The target is a flavodoxin-like fold domain-containing protein from Bacillales.

Target sequence: MNMAKVLYITAHPHDETVSYSMATAKAFIESYKEANPSDEVVHIDLYKENIPHIDADVFAGWGKLQSGAGFDTLSAEEQAKVARLNELSDQFVSADKYVFVSPLWNFSFPPVLKAYIDSVAVAGKTFKYTEQGPVGLLTDKKKLSHPSTWRILL

Starting minibinder, the first reference: MDDIKKSLKKALEALEELTGDDIETDEKLTPNSYKVENKKLGLSVEALYNEDENIVFIFIFEP

Every structure and effect described here is a computed prediction, and none has been confirmed by experiment.

## Design 1: position 48

What does L to G at position 48, in the binder's third strand, do?

Prediction: Little change is expected. L48 rests on target T149 and I152, while glycine holds no lasting contact, so this packing seems dispensable.

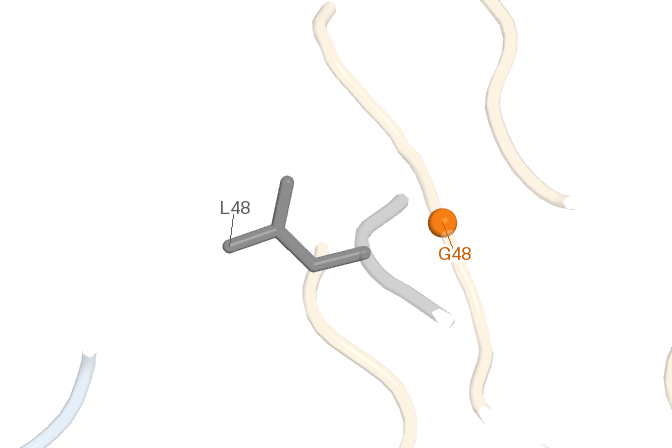
L to G at position 48, overlaid on the new pose with old in gray and new in orange; target residues, blue elsewhere, are too distant to draw. Here and below, any dashes link polar atoms that lie close in one sampled model; only those that persist from model to model count as bonds in the text.

## Design 2: position 62

How does E to W at position 62, in the fourth strand, fare?

Prediction: It should make little difference. Glutamate hydrogen-bonds to target H12, S19 and S21. Tryptophan gives up these bonds and lies against target Y20, which may compensate.

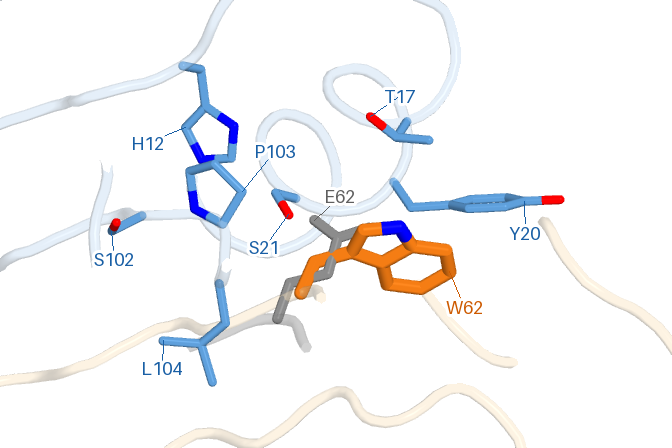
E to W at position 62, with target H12, Y20 and S21.

## Design 3: positions 11, 15 and 58

What follows from A to S at position 11, L to E at position 15 and I to L at position 58?

Prediction: Together they are expected to hurt. In the reference, helix residue A11 meets target T24 and F28, L15 grazes T24, and strand residue I58 meets F28 and V99. The variant cannot be placed reliably, so its contacts offer no explanation.

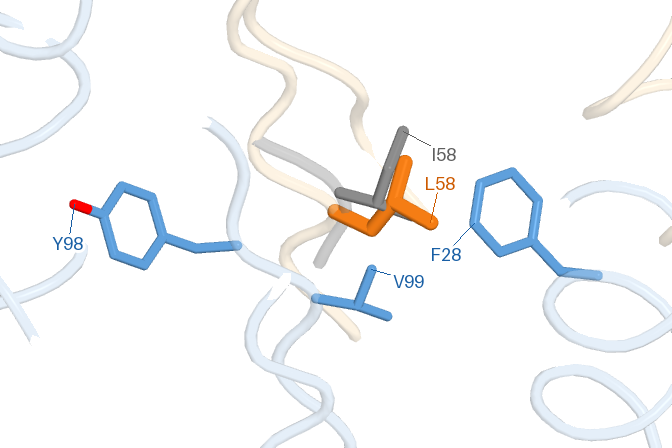
I to L at position 58, overlaid on the earlier pose, with target F28, Y98 and V99.

## Design 4: position 48

What about L to R at position 48?

Prediction: The expected effect is neutral. Arginine only brushes target I152 and loses leucine's contact with T149, again suggesting a tolerant position.

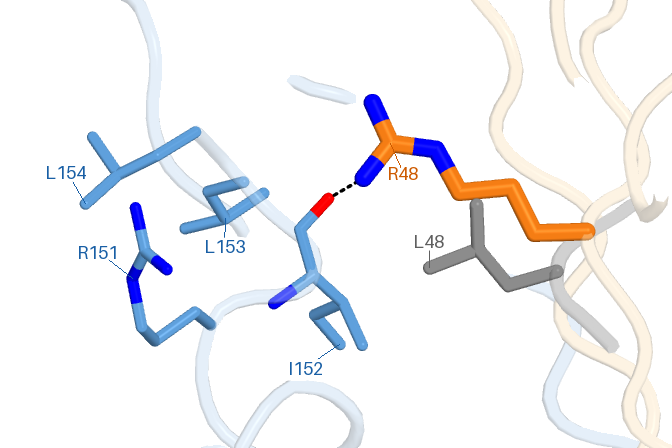
L to R at position 48, overlaid on the new pose, with target R151 and I152.

## Design 5: positions 18, 57 and 63

How do L to P at position 18, F to Q at position 57 and P to L at position 63 combine?

Prediction: They are expected neither to help nor to hurt. Helix position 18 loses target Y20, and Q57 trades target Y98, F100 and T149 for L144. The terminal residue still skims target L104. New contacts, including binder F61 on target F100, may offset the losses.

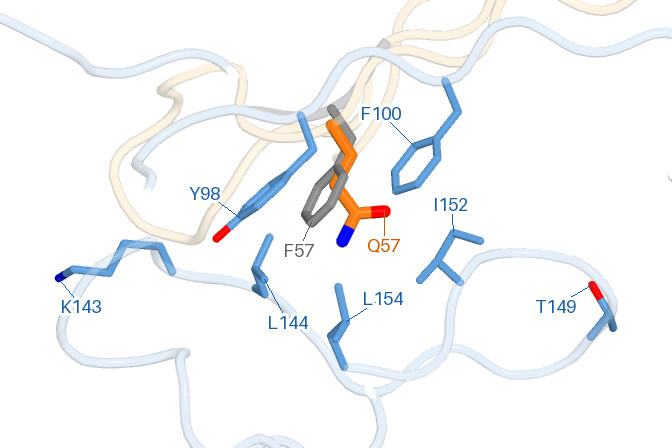
F to Q at position 57, with target Y98, F100 and L144.

## Design 6: position 55

Does I to Q at position 55, in the loop before the fourth strand, matter?

Prediction: It is expected to help, and this design becomes the reference. A backbone hydrogen bond to target K97 gives way to packing against K142, while binder V56 settles against K97. A polar side chain may suit these lysine-rich surroundings.

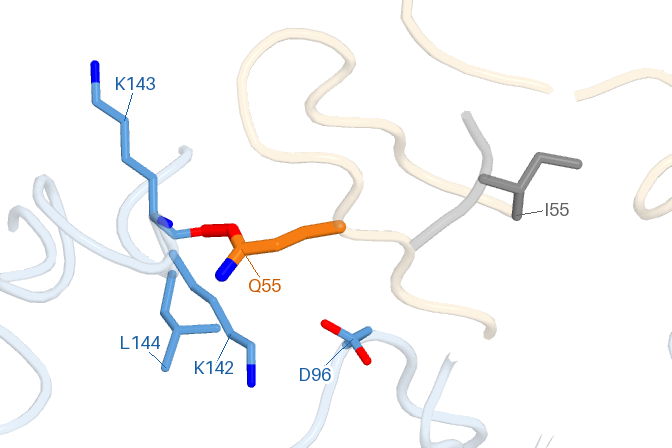
I to Q at position 55, overlaid on the new pose, with target D96, K142 and K143.

## Design 7: position 3

What comes of D to E at position 3, early in the helix?

Prediction: No real change is expected. Both acids hydrogen-bond to target N36, so the extra length appears to add nothing.

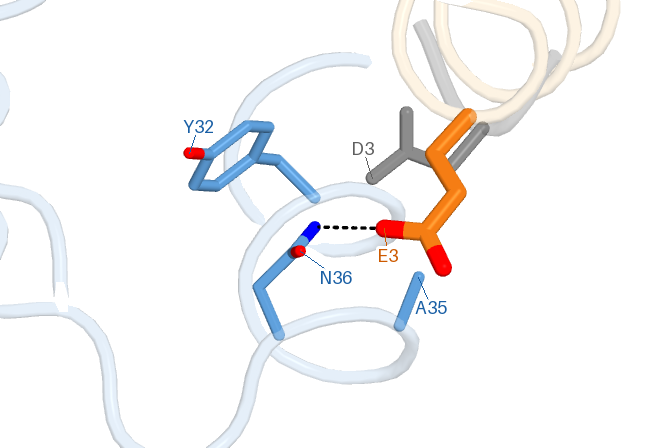
D to E at position 3, with target Y32, A35 and N36.

## Design 8: position 59

How does the fourth strand take F to M at position 59?

Prediction: The edit is expected to hurt. Phenylalanine sits against target F100, I152 and L153, whereas methionine scarcely reaches F100 and the binder shifts. This hydrophobic patch probably favors a broad, rigid ring.

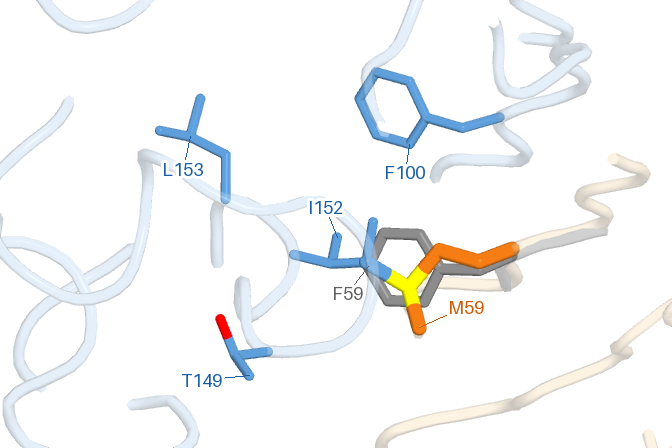
F to M at position 59, with target F100, I152 and L153.

## Design 9: position 62

What happens with E to D at position 62?

Prediction: This is expected to help, and D62 joins the reference. In the preceding reference, glutamate's side chain bonds only to target S21. Aspartate also reaches target H12, S19 and the backbone of Y20, while keeping the backbone pairing with S102 and L104. The shorter acid seems to fit this polar site more closely.

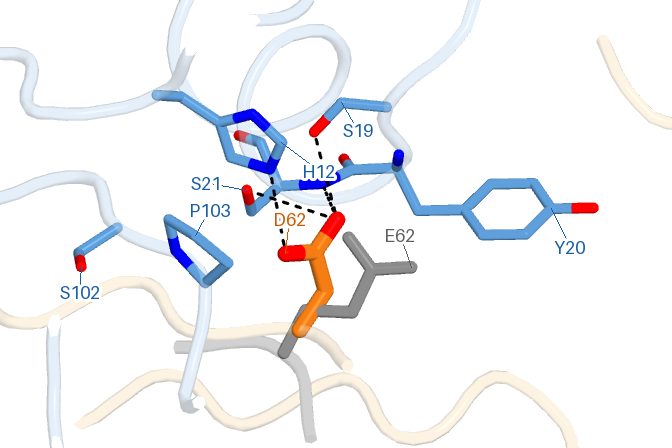
E to D at position 62, with target H12, S19, Y20 and S21.

## Design 10: position 58

And I to Y at position 58, midway along the fourth strand?

Prediction: It is expected to hurt badly. Tyrosine keeps the contacts with target F28 and V99 and the backbone pairing, but the binder moves and its I4 loses target F28, Y32 and K97. The larger ring may push the helix aside.

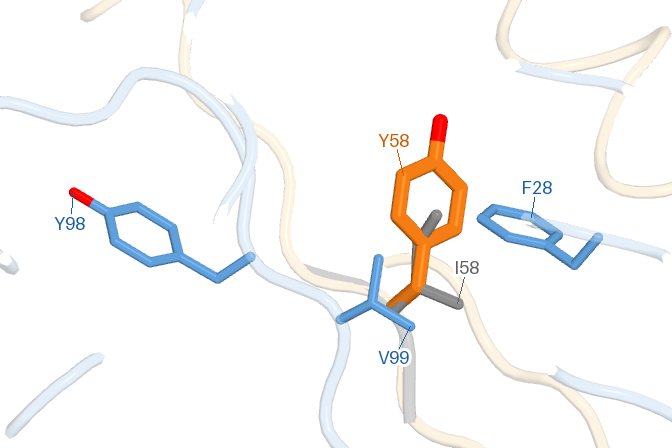
I to Y at position 58, with target F28, Y98 and V99.

## Design 11: position 41

What is the effect of L to D at position 41, in a loop?

Prediction: This edit is expected to hurt greatly. Leucine lies against target Y20, and aspartate finds no stable partner. A short, charged group is probably a poor cover for that ring. Binder F57 and F59 also lose some packing.

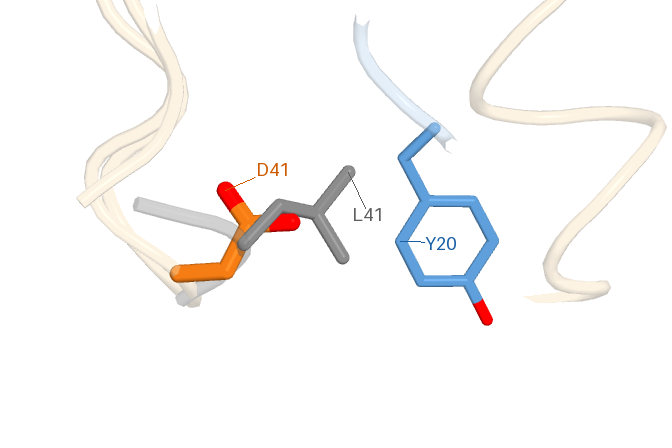
L to D at position 41, with target Y20.

## Design 12: position 43

Where does L to A at position 43, in the third strand, lead?

Prediction: Alanine is expected to hurt severely. Leucine's contact with target S21 disappears, as does that of binder I4 with target F28. A lone methyl group likely leaves a gap.

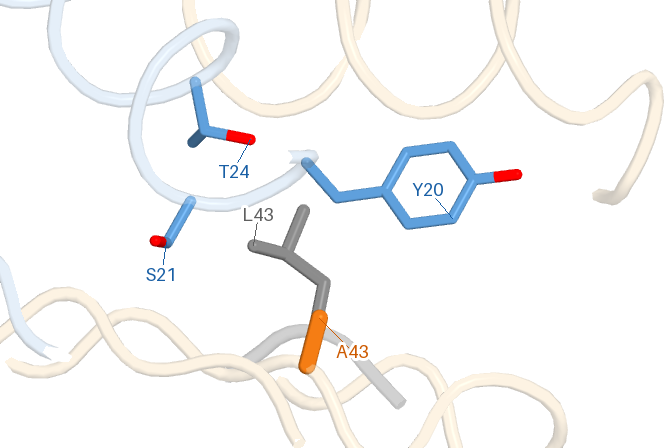
L to A at position 43, with target Y20, S21 and T24.

## Design 13: positions 15, 49 and 55

What do L to I at position 15, Y to W at position 49 and Q to N at position 55 do together?

Prediction: They are expected to help, and all three enter the reference. Position 15 moves from target Y20 to A23 and T24. W49 grazes target Q132, where tyrosine had no lasting contact. N55 replaces glutamine's glancing contacts with a hydrogen bond to the backbone of target D96. The binder also shifts, and no single edit can be credited.

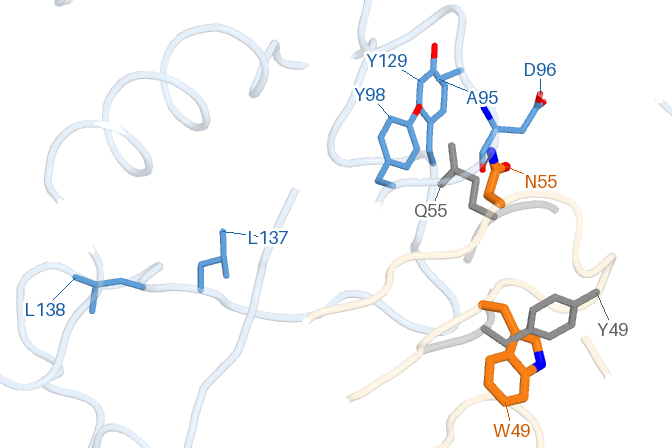
Q to N at position 55 and Y to W at position 49, with target D96, Y129 and L138.

## Design 14: position 46

How does E to I at position 46, in the third strand, turn out?

Prediction: Isoleucine is expected to help and is carried forward. Neither residue holds a contact with the target, but binder L48 gains target H146, S148 and T149. The benefit may be indirect, perhaps because a beta-branched residue steadies the strand.

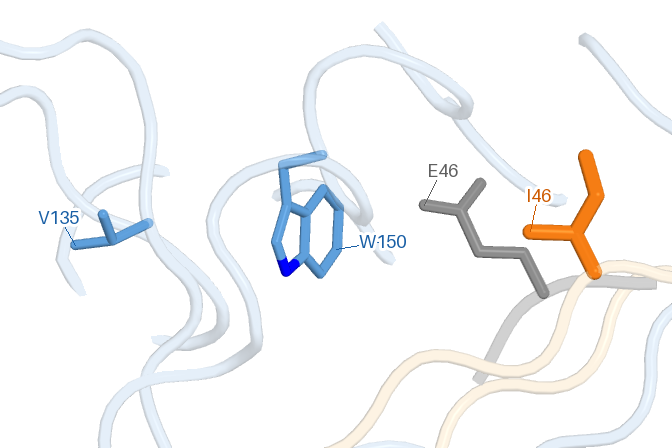
E to I at position 46, with target V135 and W150.

## Design 15: position 57

What does F to L at position 57 bring?

Prediction: It is expected to hurt. Leucine keeps target F100 and adds L144, but loses F92, Y98 and T149. The ring seems useful in this aromatic cluster, though its value may depend on context, since glutamine was tolerated alongside other edits in design 5.

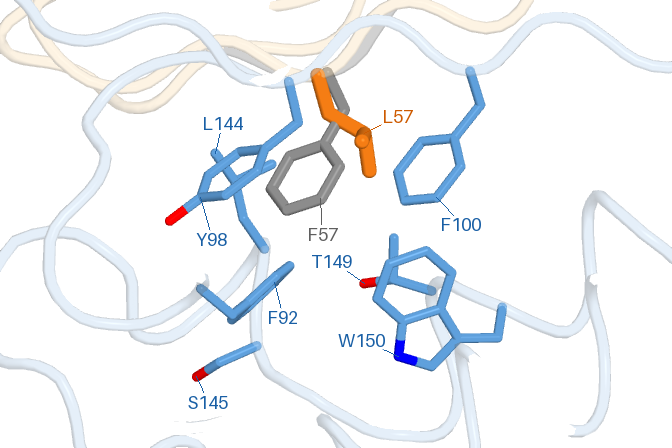
F to L at position 57, with target F92, Y98 and F100.

## Design 16: position 43

How about L to Y at position 43?

Prediction: Tyrosine is expected to hurt a great deal. It contacts target Y20 instead of S21, and binder D62 loses its bond to the Y20 backbone. Taken with alanine, this suggests a space sized for leucine.

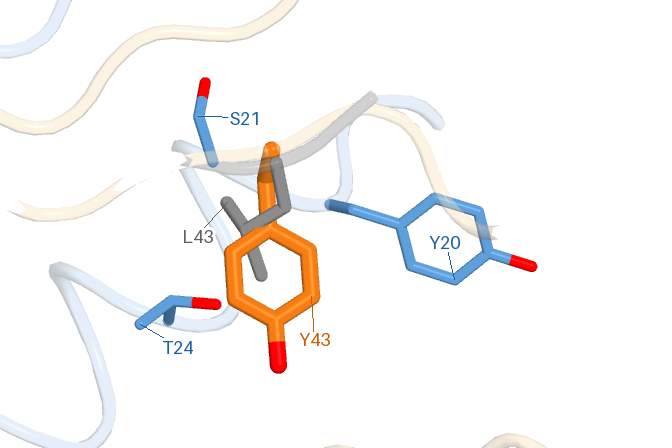
L to Y at position 43, with target Y20, S21 and T24.

## Design 17: positions 7, 54 and 61

What results from S to L at position 7, N to E at position 54 and F to Y at position 61?

Prediction: The set is expected to hurt. L7 adds target Y32 but loses the hydrogen bond to S31. E54 leaves target K143 and only skims D96 and K97. Y61 keeps target L104 but loses S102, F109 and I152. Any of these could contribute.

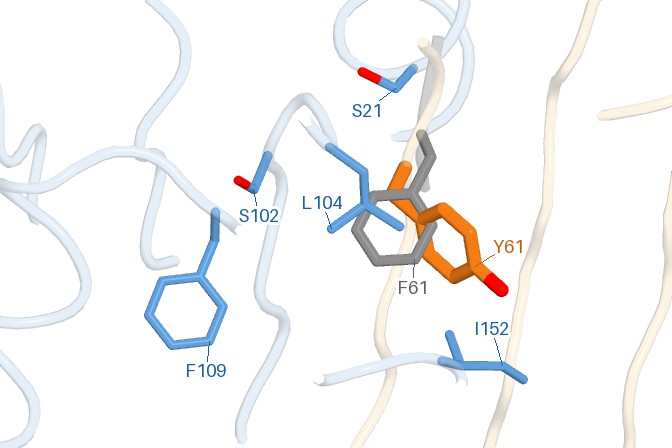
F to Y at position 61, with target L104, F109 and I152.

## Design 18: position 15

Does I to V at position 15 change anything?

Prediction: Hardly any effect is expected, and I15 stays. Valine retains target A23 and T24 and adds Y20, so either branched side chain seems adequate.

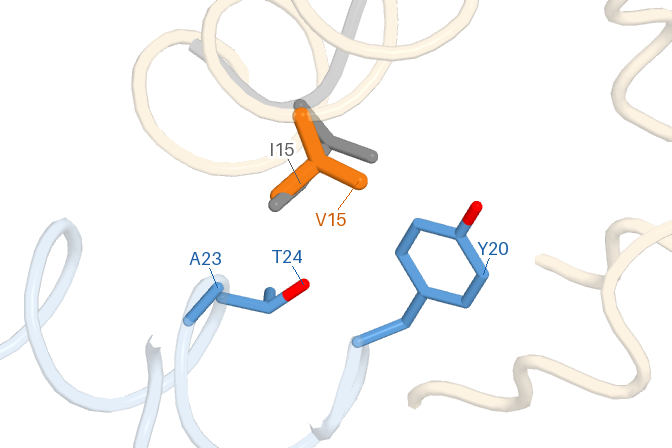
I to V at position 15, with target Y20, A23 and T24.

## Design 19: position 61

What does F to L at position 61 do?

Prediction: The design is expected to come out about level, and F61 stays. Leucine keeps target S102 and L104 while losing F109 and I152, which suggests that the latter pair matters less here.

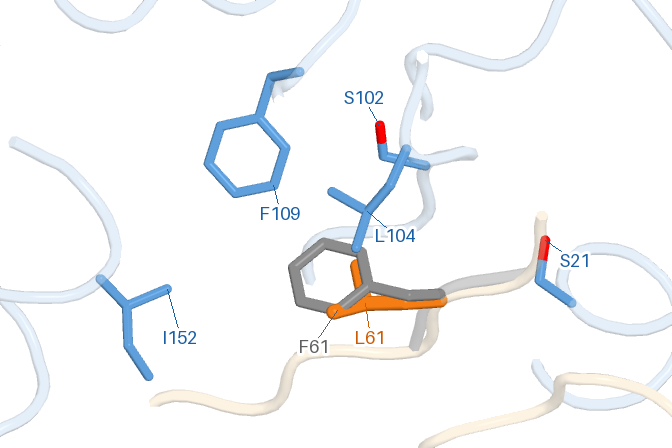
F to L at position 61, with target S102, L104, F109 and I152.

## The resulting binder

Design 14 is the best overall, predicted to be far better than the start. It carries I15, I46, W49, N55 and D62.

Final sequence: MDDIKKSLKKALEAIEELTGDDIETDEKLTPNSYKVENKKLGLSVIALWNEDENNVFIFIFDP

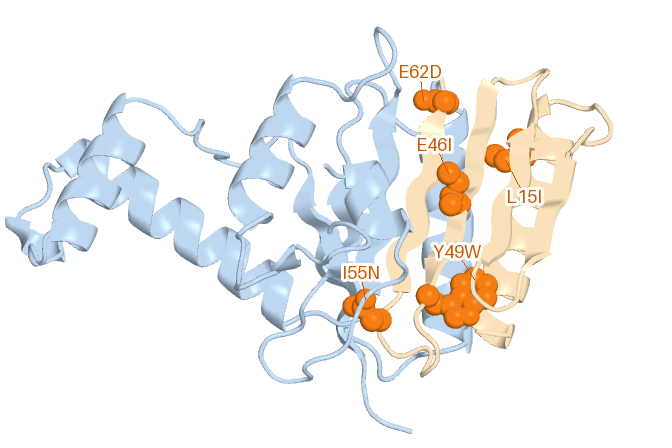
The final complex, with the target pale blue, the binder pale orange and side chains that differ from the start as orange spheres.

## What this target wants

The predictions favor a binder strand, positions 56 to 62, that pairs with the target backbone from D96 to L104. Along it, they favor phenylalanines at 57 and 59 around target F100, isoleucine at 58 against F28 and V99, and aspartate at 62 among H12, S19 and S21.

Beside the strand, they favor leucines at binder positions 41 and 43 over target Y20 and S21, with the helix covering T24 and F28. A polar amide at binder position 55 and isoleucine at 46 are also preferred. Position 15 accepts valine, 61 accepts leucine, and 48 is tolerant, at least in the starting design.

The edits to avoid most are tyrosine at 58, aspartate at 41, and alanine or tyrosine at 43. Methionine at 59 and leucine at 57 carry smaller but clear predicted costs.